# Substitutions in a minibinder against an antitermination regulator

The target is an antitermination regulator from Eubacteriales, or possibly one domain of it.

Target sequence: MVNVIVLFPKSSDAKNIRNVLMRSGIEVTAVCTSGSQVIHRIGDLDEGLLVCGYKYSDMMYDELREYLPKDFAMLVVTSRTHLEELNISGVPCLPMPIKVYALVEKVQGMLAEIVLEKKRRRKKLRERTPEQKALIEEAKSIIMQNNGMTEAEAHSYLQKYSMDSGMNMVNTAKLILEVF

Starting binder sequence: NDDDDEDRRELEIVLRSMFRRAFPRPSPREEEVVERLLRFIRRRRYPRRVALRIFRYILEMLLMERRFRRRQ

Backbone model:
Amino acid sequence: MVNVIVLFPKSSDAKNIRNVLMRSGIEVTAVCTSGSQVIHRIGDLDEGLLVCGYKYSDMMYDELREYLPKDFAMLVVTSRTHLEELNISGVPCLPMPIKVYALVEKVQGMLAEIVLEKKRRRKKLRERTPEQKALIEEAKSIIMQNNGMTEAEAHSYLQKYSMDSGMNMVNTAKLILEVF
Amino acid sequence: NDDDDEDRRELEIVLRSMFRRAFPRPSPREEEVVERLLRFIRRRRYPRRVALRIFRYILEMLLMERRFRRRQ
């Protein structure tokens, strides 16, 4: 599931954007009014799209961008005076006043790209580096030794843990190695 | 901010309670694993739902390890 978060300093603006998106069949996971609220609501392991303004009570978009997971996309809706800066920085943006069709089309396009990239990443999980493969094998060995599991059982357990936790296999292996 | 810090403190209380409930008399190894896990979760600042899932799975592994050792 791809999460959509809406962040604008005025609650009425955030709710209006949410309503526009929801009327178009785009579910909104959370409505926020500060960068800190967004940071709290997002998970390290979730993919999503942030639809936001330029500045909030506690930070600006560029500071917030640094806190976002690499795969969490950002769309900044702001005045025309800021668009050149955002374009140079490579940040997707739309001008105010907001045209409903433009907002919906842009958000739908960005969500589709997120889904496609998620699909590509799933395919790349088979193309782990030798170092990543070694981490996974070492984690399986720990599970086998500590619990009396066969290699097949340890592999299945690690996969289930990875899927249920939302962490990929490499990060799940790193966790096992760090705590055991 | 203050709300986020309070949420983090509350989360750690819940996680430690889960551990005490599952392991009323934990071994030194079990205590060390859980302390490393708490540091890992704190350092990564996982959201509550993810932290709870991770913690539950590690506790399940500790319980399985304990049952395996008893069969030896």

All structures here are predicted, and each effect on binding is a computational judgment of the modelled interface, not a measurement.

1. The binder substitutions L37->A/R49->A are predicted to strengthen binding. Position 37, in the binder's second helix, rests against target V179 as either leucine or alanine, while position 49, in the third helix, has no lasting target contact in either form. Elsewhere, binder M61 gains packing against target Y161 and binder E65 gains a hydrogen bond to target N146, though binder V33 leaves V179. A smaller side chain at 37 may let the helices settle differently, but the two substitutions cannot be credited separately. Both carry forward in the new running best.

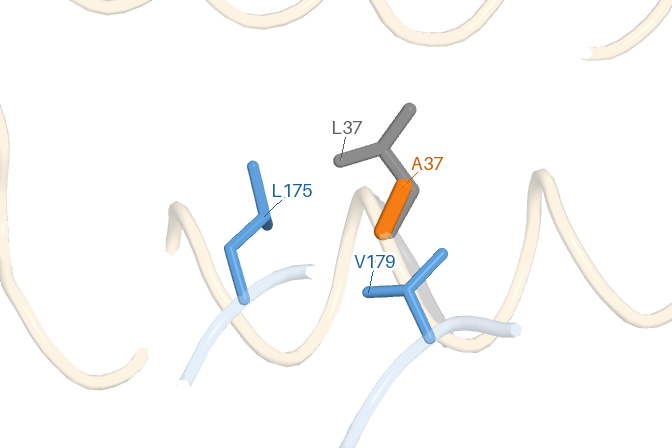
L37->A near target L175 and V179, with the old side chain in gray, the new one in orange and target residues in blue. In every panel, a dashed line is a polar contact in that particular model; the text counts only contacts that most of the models share.

2. With F68->Y, the calculation finds essentially no change. Near the end of the third helix, either ring lies against target N146, N147 and G148. Tyrosine adds a hydroxyl that could suit this polar patch, but it forms no new hydrogen bond, and binder M61 loses its packing on target Y161. The running best keeps F68.

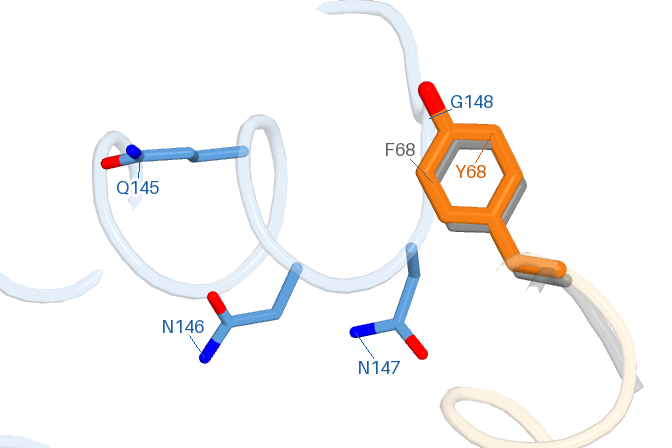
F68->Y beside target Q145, N146, N147 and G148.

3. The candidate I58->F/M61->L/F68->Y, all in the third helix, is superior by the score. Binder I58 packed against target F180; phenylalanine reaches V179 as well, and its backbone hydrogen-bonds to target Y161. Binder L61 keeps target Y157 and F180 but gives up methionine's contacts with Y161 and I176, while Y68 covers the same patch as F68. Binder V33 returns to V179, although a few contacts elsewhere lapse, including the hydrogen bond from binder E65 to target N146. Since F68->Y alone was neutral, the gain probably comes from 58, 61 or both, perhaps through a better fit around the hydrophobic end of the target chain. All three substitutions enter the running best.

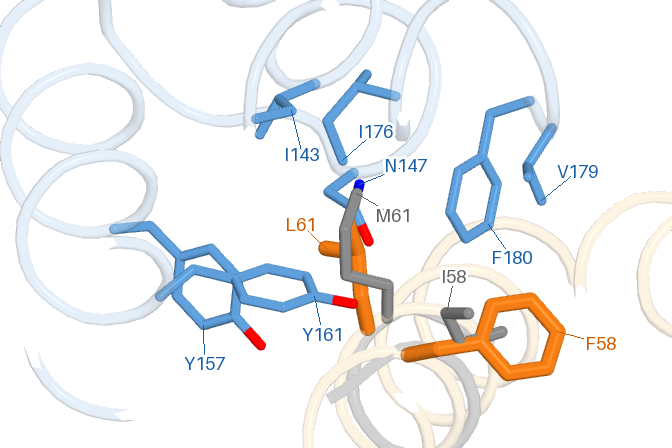
M61->L and I58->F, with the old binder laid onto the new pose, among target residues including Y157, Y161, V179 and F180.

4. The calculation favors Y57->K. This third-helix tyrosine packed against target Y161 and D164 and hydrogen-bonded to D164. Lysine preserves the packing, which its long hydrocarbon stem suits, and its charged tip forms a salt bridge with D164. That pairing plausibly outweighs the cost of approaching target K160, which is also positive. Nearby, binder R53 trades a hydrogen bond to the backbone of D164 for packing on target S165. Here the gain belongs to a single substitution, and K57 joins the running best.

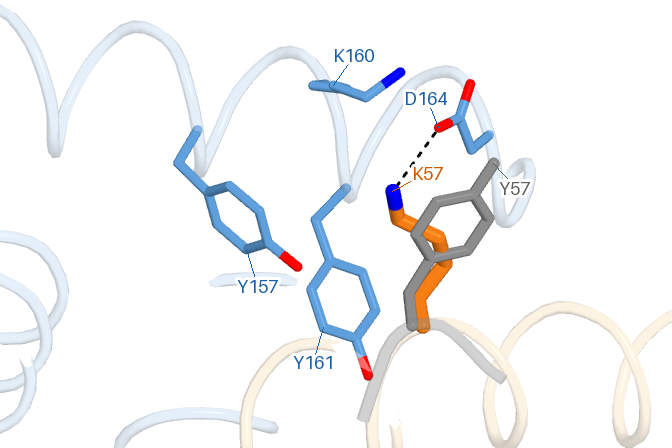
Y57->K among target Y157, K160, Y161 and D164.

5. I13->A/R21->A is predicted to be harmless, though of no benefit. Both positions lie in the binder's first helix, and neither holds a contact with the target before or after. Trimming side chains away from the interface would be expected to matter little, provided the binder still folds. The running best is unchanged.

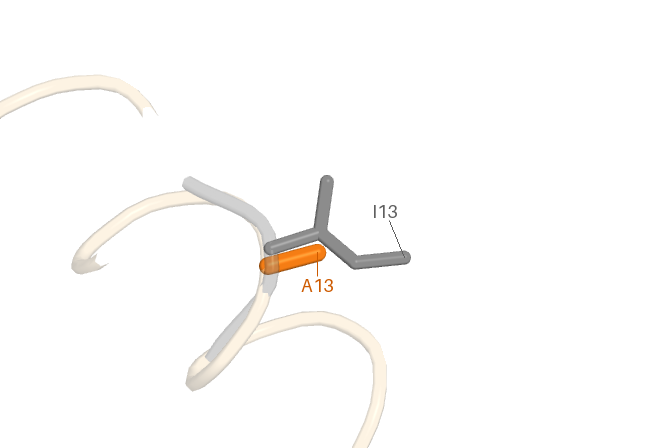
I13->A, with no target residue near enough to be drawn.

6. L63->A comes out about level with the running best. Although position 63 belongs to the third helix, neither leucine nor alanine engages the target. Binder V33 loses its contact with target V179, and binder L62 its contact with target F180, which suggests that these particular contacts are dispensable. The substitution is not kept.

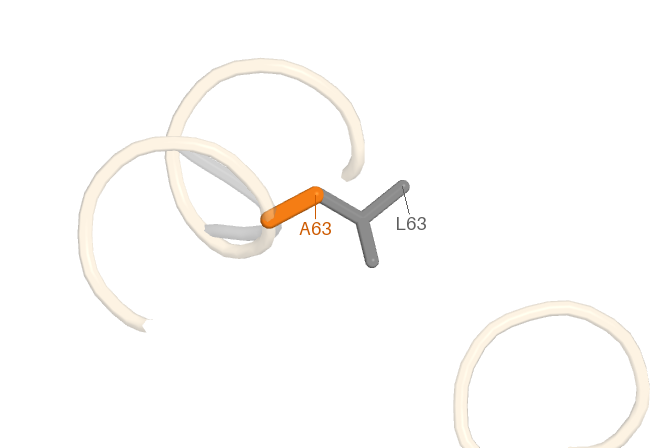
L63->A, which has no target residue close enough to show.

7. For R36->N/V50->I, the score hardly moves. In the second helix, asparagine does what arginine did, packing against target V179 and hydrogen-bonding to its backbone, so a positive charge seems unnecessary at 36. In the third helix, position 50 only grazes target S165 as either valine or isoleucine. Binder R53 stops packing on S165, with no evident net cost. Neither substitution carries forward.

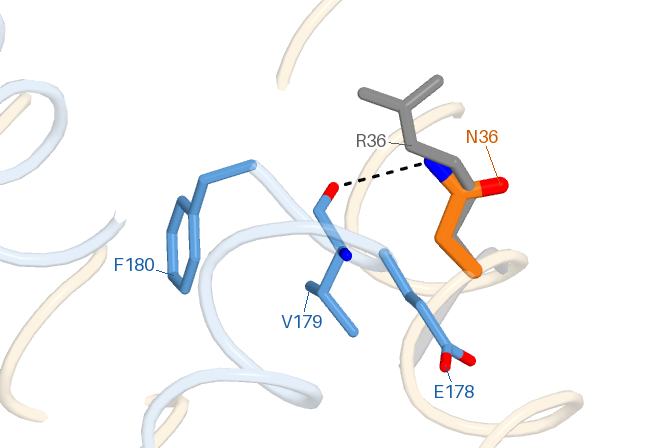
R36->N next to target E178, V179 and F180.

8. R44->L/M64->L/E65->I is disfavored by the calculation. Binder R44, in the second helix, brushed target E178, whereas leucine makes no lasting contact. In the third helix, L64 packs on target Y157 as methionine did, and I65 keeps the glutamate's contacts with target N146 and N147 while adding F180. Elsewhere, binder E60 loses its hydrogen bond to Y157 and binder A37 leaves target V179, though binder R53 and I54 gain contacts. The lost hydrogen bond or the removal of a positive charge near E178 could be responsible, but the contacts do not settle it. The running best stands.

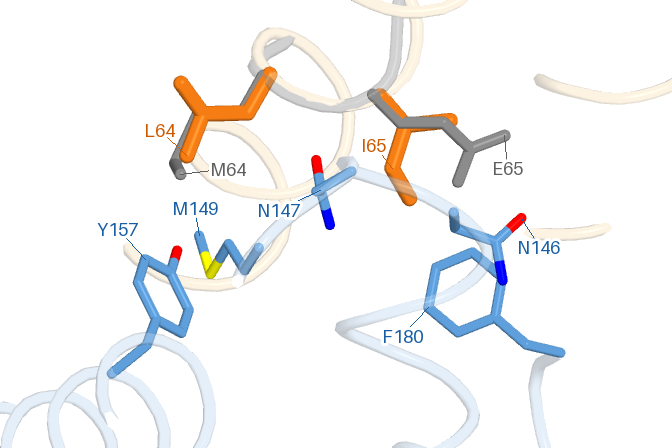
E65->I and M64->L near target N146, N147, M149, Y157 and F180.

9. The pair F40->M/F58->I is predicted to weaken binding. Binder F40, in the second helix, lies across target K174, L175 and E178; methionine keeps the latter two and exchanges K174 for V179. Returning to isoleucine at 58 retains target V179 and F180 and adds L175, but the backbone hydrogen bond to target Y161 disappears. Binder V33 also comes off V179. Broad, rigid rings may fit these surfaces better than aliphatic chains, although either substitution could account for the decline. Both phenylalanines stay.

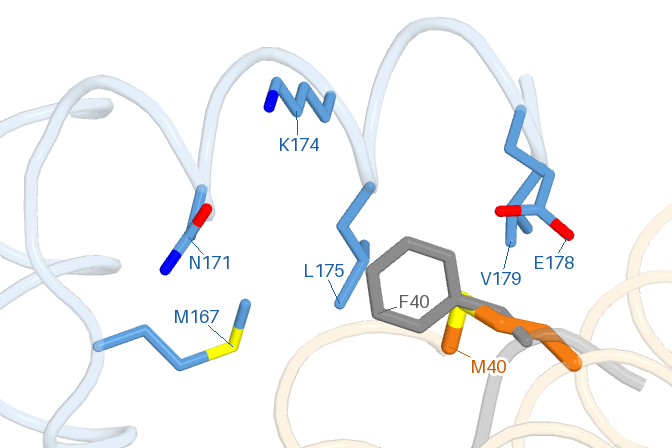
F40->M facing target residues including K174, L175, E178 and V179.

10. E60->F/L61->E is far inferior by the score. In the running best, binder E60 hydrogen-bonds to target Y157, and L61 packs between Y157 and target F180. The candidate has no reliably placed complex, so its contacts cannot be read. Chemistry suggests two problems: phenylalanine cannot make the glutamate's hydrogen bond, and a carboxylate at 61 would have to shed water to sit between aromatic rings. The pair is discarded.

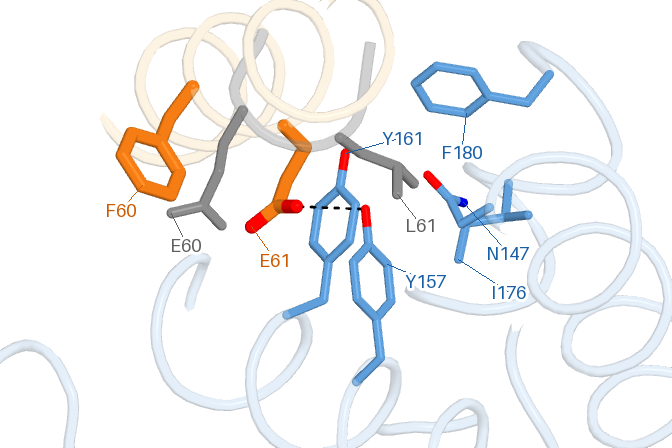
L61->E and E60->F, shown with target N147, Y157, Y161, I176 and F180.

11. Binding is predicted to be much weaker with R43->K/R53->Y. Binder R43, in the second helix, forms a salt bridge with target E178, while lysine has no stable contact despite carrying the same charge. Binder R53, in the third helix, packs on target S165 and hydrogen-bonds to its backbone; tyrosine only skims D164 and S165. Arginine's reach and its spread of hydrogen-bond donors may matter at either site or both. The running best retains the two arginines.

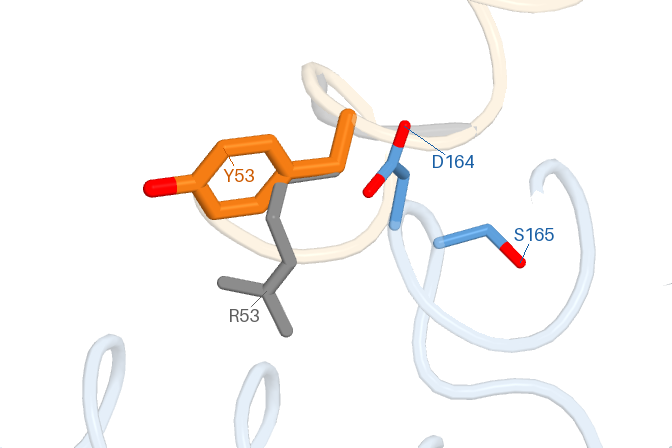
R53->Y by target D164 and S165, with the old binder laid onto the new pose.

12. The calculation strongly disfavors F40->G/R43->L. No dependable binding arrangement emerges, so the explanation rests on what is removed. Glycine has no side chain to replace the ring against target K174, L175 and E178, and it tends to destabilize helices. Leucine cannot form a salt bridge with E178. Together they probably undo much of the second helix's grip, and neither is adopted.

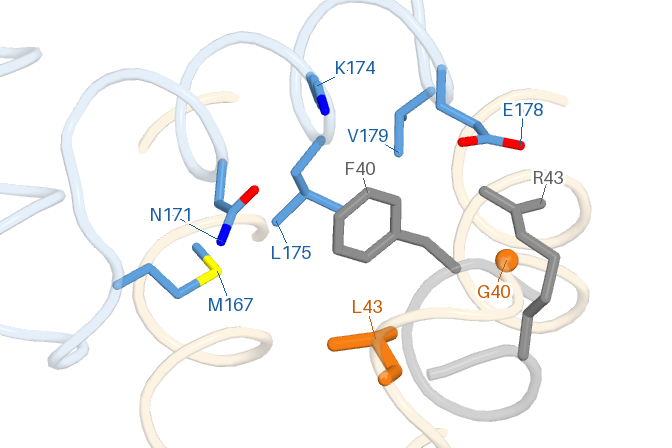
F40->G and R43->L opposite target residues including K174, L175 and E178.

13. F58->L/E60->R/M64->E is predicted to be harmful. Binder L58 retains the phenylalanine's contacts with target Y161, V179 and F180. The clearer changes concern target Y157: R60 makes only glancing contact where glutamate made a hydrogen bond, and E64 abandons methionine's packing there, just brushing target N147. Binder L62 also leaves F180, while binder R53 gains a hydrogen bond to the backbone of target D164. A looser hold on Y157 is a reasonable explanation, though the smaller side chain at 58 may contribute. The running best is kept.

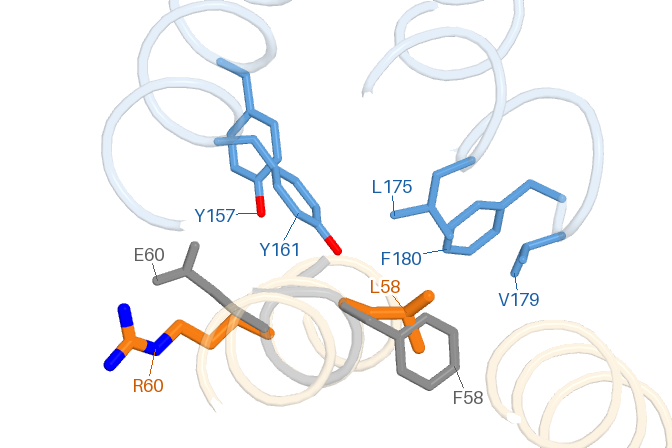
F58->L and E60->R, with the old binder laid onto the new pose, near target Y157, Y161, L175, V179 and F180.

14. The candidate K57->N/F58->Y/E65->A scores far below the running best. Binder N57 still packs on target Y161 and gains a backbone hydrogen bond to target Y157, but the salt bridge with target D164 is gone. Y58 makes the same contacts as phenylalanine, while bringing a hydroxyl into largely hydrophobic surroundings. A65 keeps its backbone hydrogen bond to target N147 but no longer packs on N146. On the second helix, binder V33 loses target V179 and F180, and R36 loses its hydrogen bond to V179. The damage thus appears to span both helices, with no single cause isolated, and nothing carries forward.

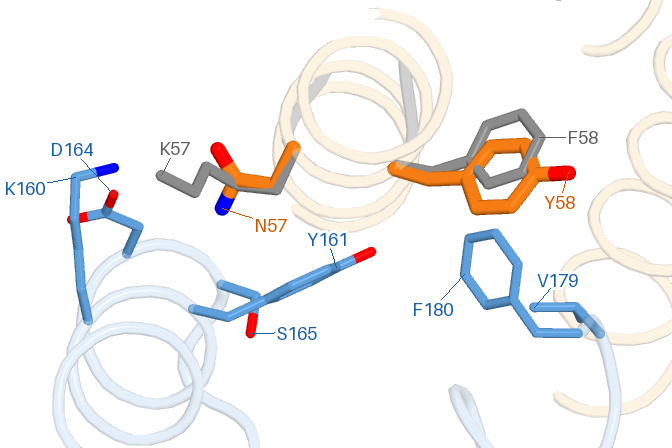
K57->N and F58->Y, with the old binder laid onto the new pose, among target residues including Y161, D164, V179 and F180.

15. R29->I/L61->N/E65->K is predicted to be very harmful, and the binder can no longer be placed with confidence. In the running best, second-helix R29 only lightly touches target N146 and F180, E65 engages N146 and N147, and L61 sits against target Y157 and F180. As in candidate 10, a polar side chain at 61 is the natural suspect, since it would suit those rings poorly. However, the charge reversal at 65 and the change at 29 may share the blame. All three are set aside.

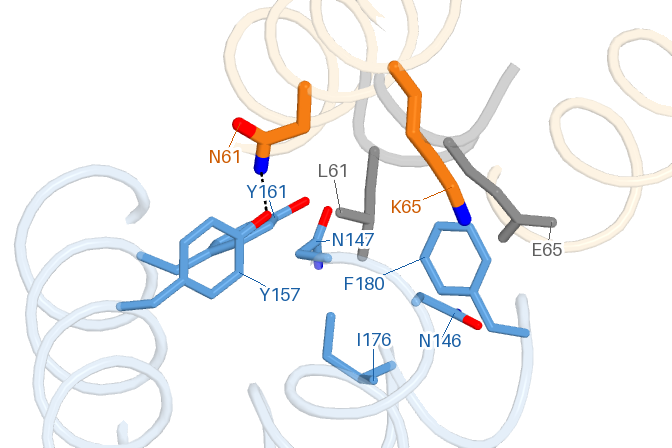
L61->N and E65->K, shown with target residues including N146, N147, Y157 and F180.

16. By the score, K57->I/L61->I is inferior. Binder I57 packs on target Y161, D164 and S165 but cannot form a salt bridge. Binder I61 keeps target F180 and shifts from Y157 to Y161. Binder M64 gains target N147 and M149, yet the backbone hydrogen bonds from binder I54 and F58 to Y161 vanish, as does the bond from E60 to Y157. Isoleucine branches close to the backbone, which may disturb how the helix sits and compound the lost charge pairing. The running best holds.

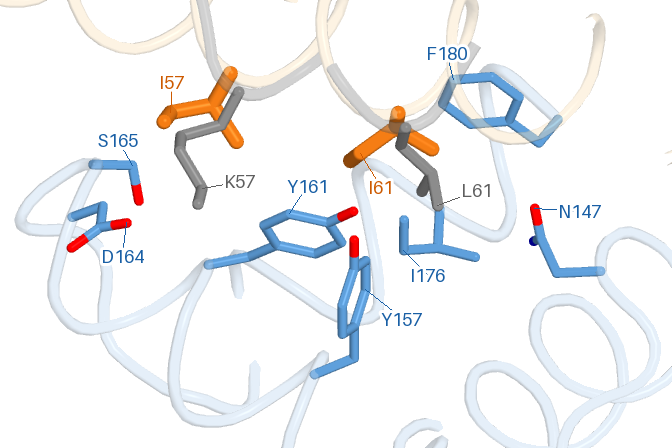
K57->I and L61->I among target residues including Y157, Y161, D164 and F180.

The best design overall is candidate 4, carrying L37->A/R49->A/Y57->K/I58->F/M61->L/F68->Y. It is far superior to the starting binder by the score, and its interface is predicted with confidence.

Final binder sequence: NDDDDEDRRELEIVLRSMFRRAFPRPSPREEEVVERALRFIRRRRYPRAVALRIFRKFLELLLMERRYRRRQ

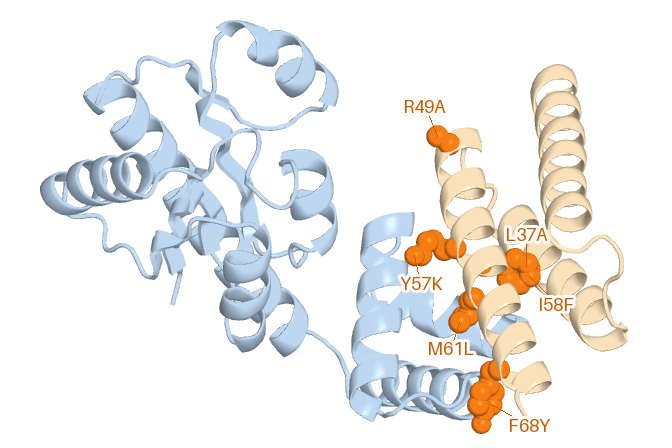
The whole final complex, with the target in pale blue, the binder in pale orange and side chains that differ from the start as orange spheres.

Against this target, the predictions favor a hydrophobic center bordered by polar contacts, supplied by the binder's second and third helices. At the center, they favor phenylalanine at binder position 58 against target V179 and F180, leucine at 61 against target Y157 and F180, and phenylalanine at 40 across target K174, L175 and E178. Binder M64 adds packing on Y157, and a small alanine suffices at 37.

Around that center, the best-supported choice is lysine at binder position 57, paired with target D164. The predictions also favor keeping binder R43 for target E178, R53 for the backbone of target S165, E60 for target Y157, and E65 beside target N146 and N147, although these were changed only in combinations. Either phenylalanine or tyrosine serves at binder position 68, and positions 13, 21, 36, 50 and 63 tolerate the replacements tried.

The calculations argue against polar or charged side chains at binder position 61, removing the ring at 40, and giving up the salt bridges at 43 and 57. Even substitutions that look conservative, such as arginine to lysine or leucine to isoleucine, appear in disfavored candidates, so reach and shape probably matter alongside charge and hydrophobicity.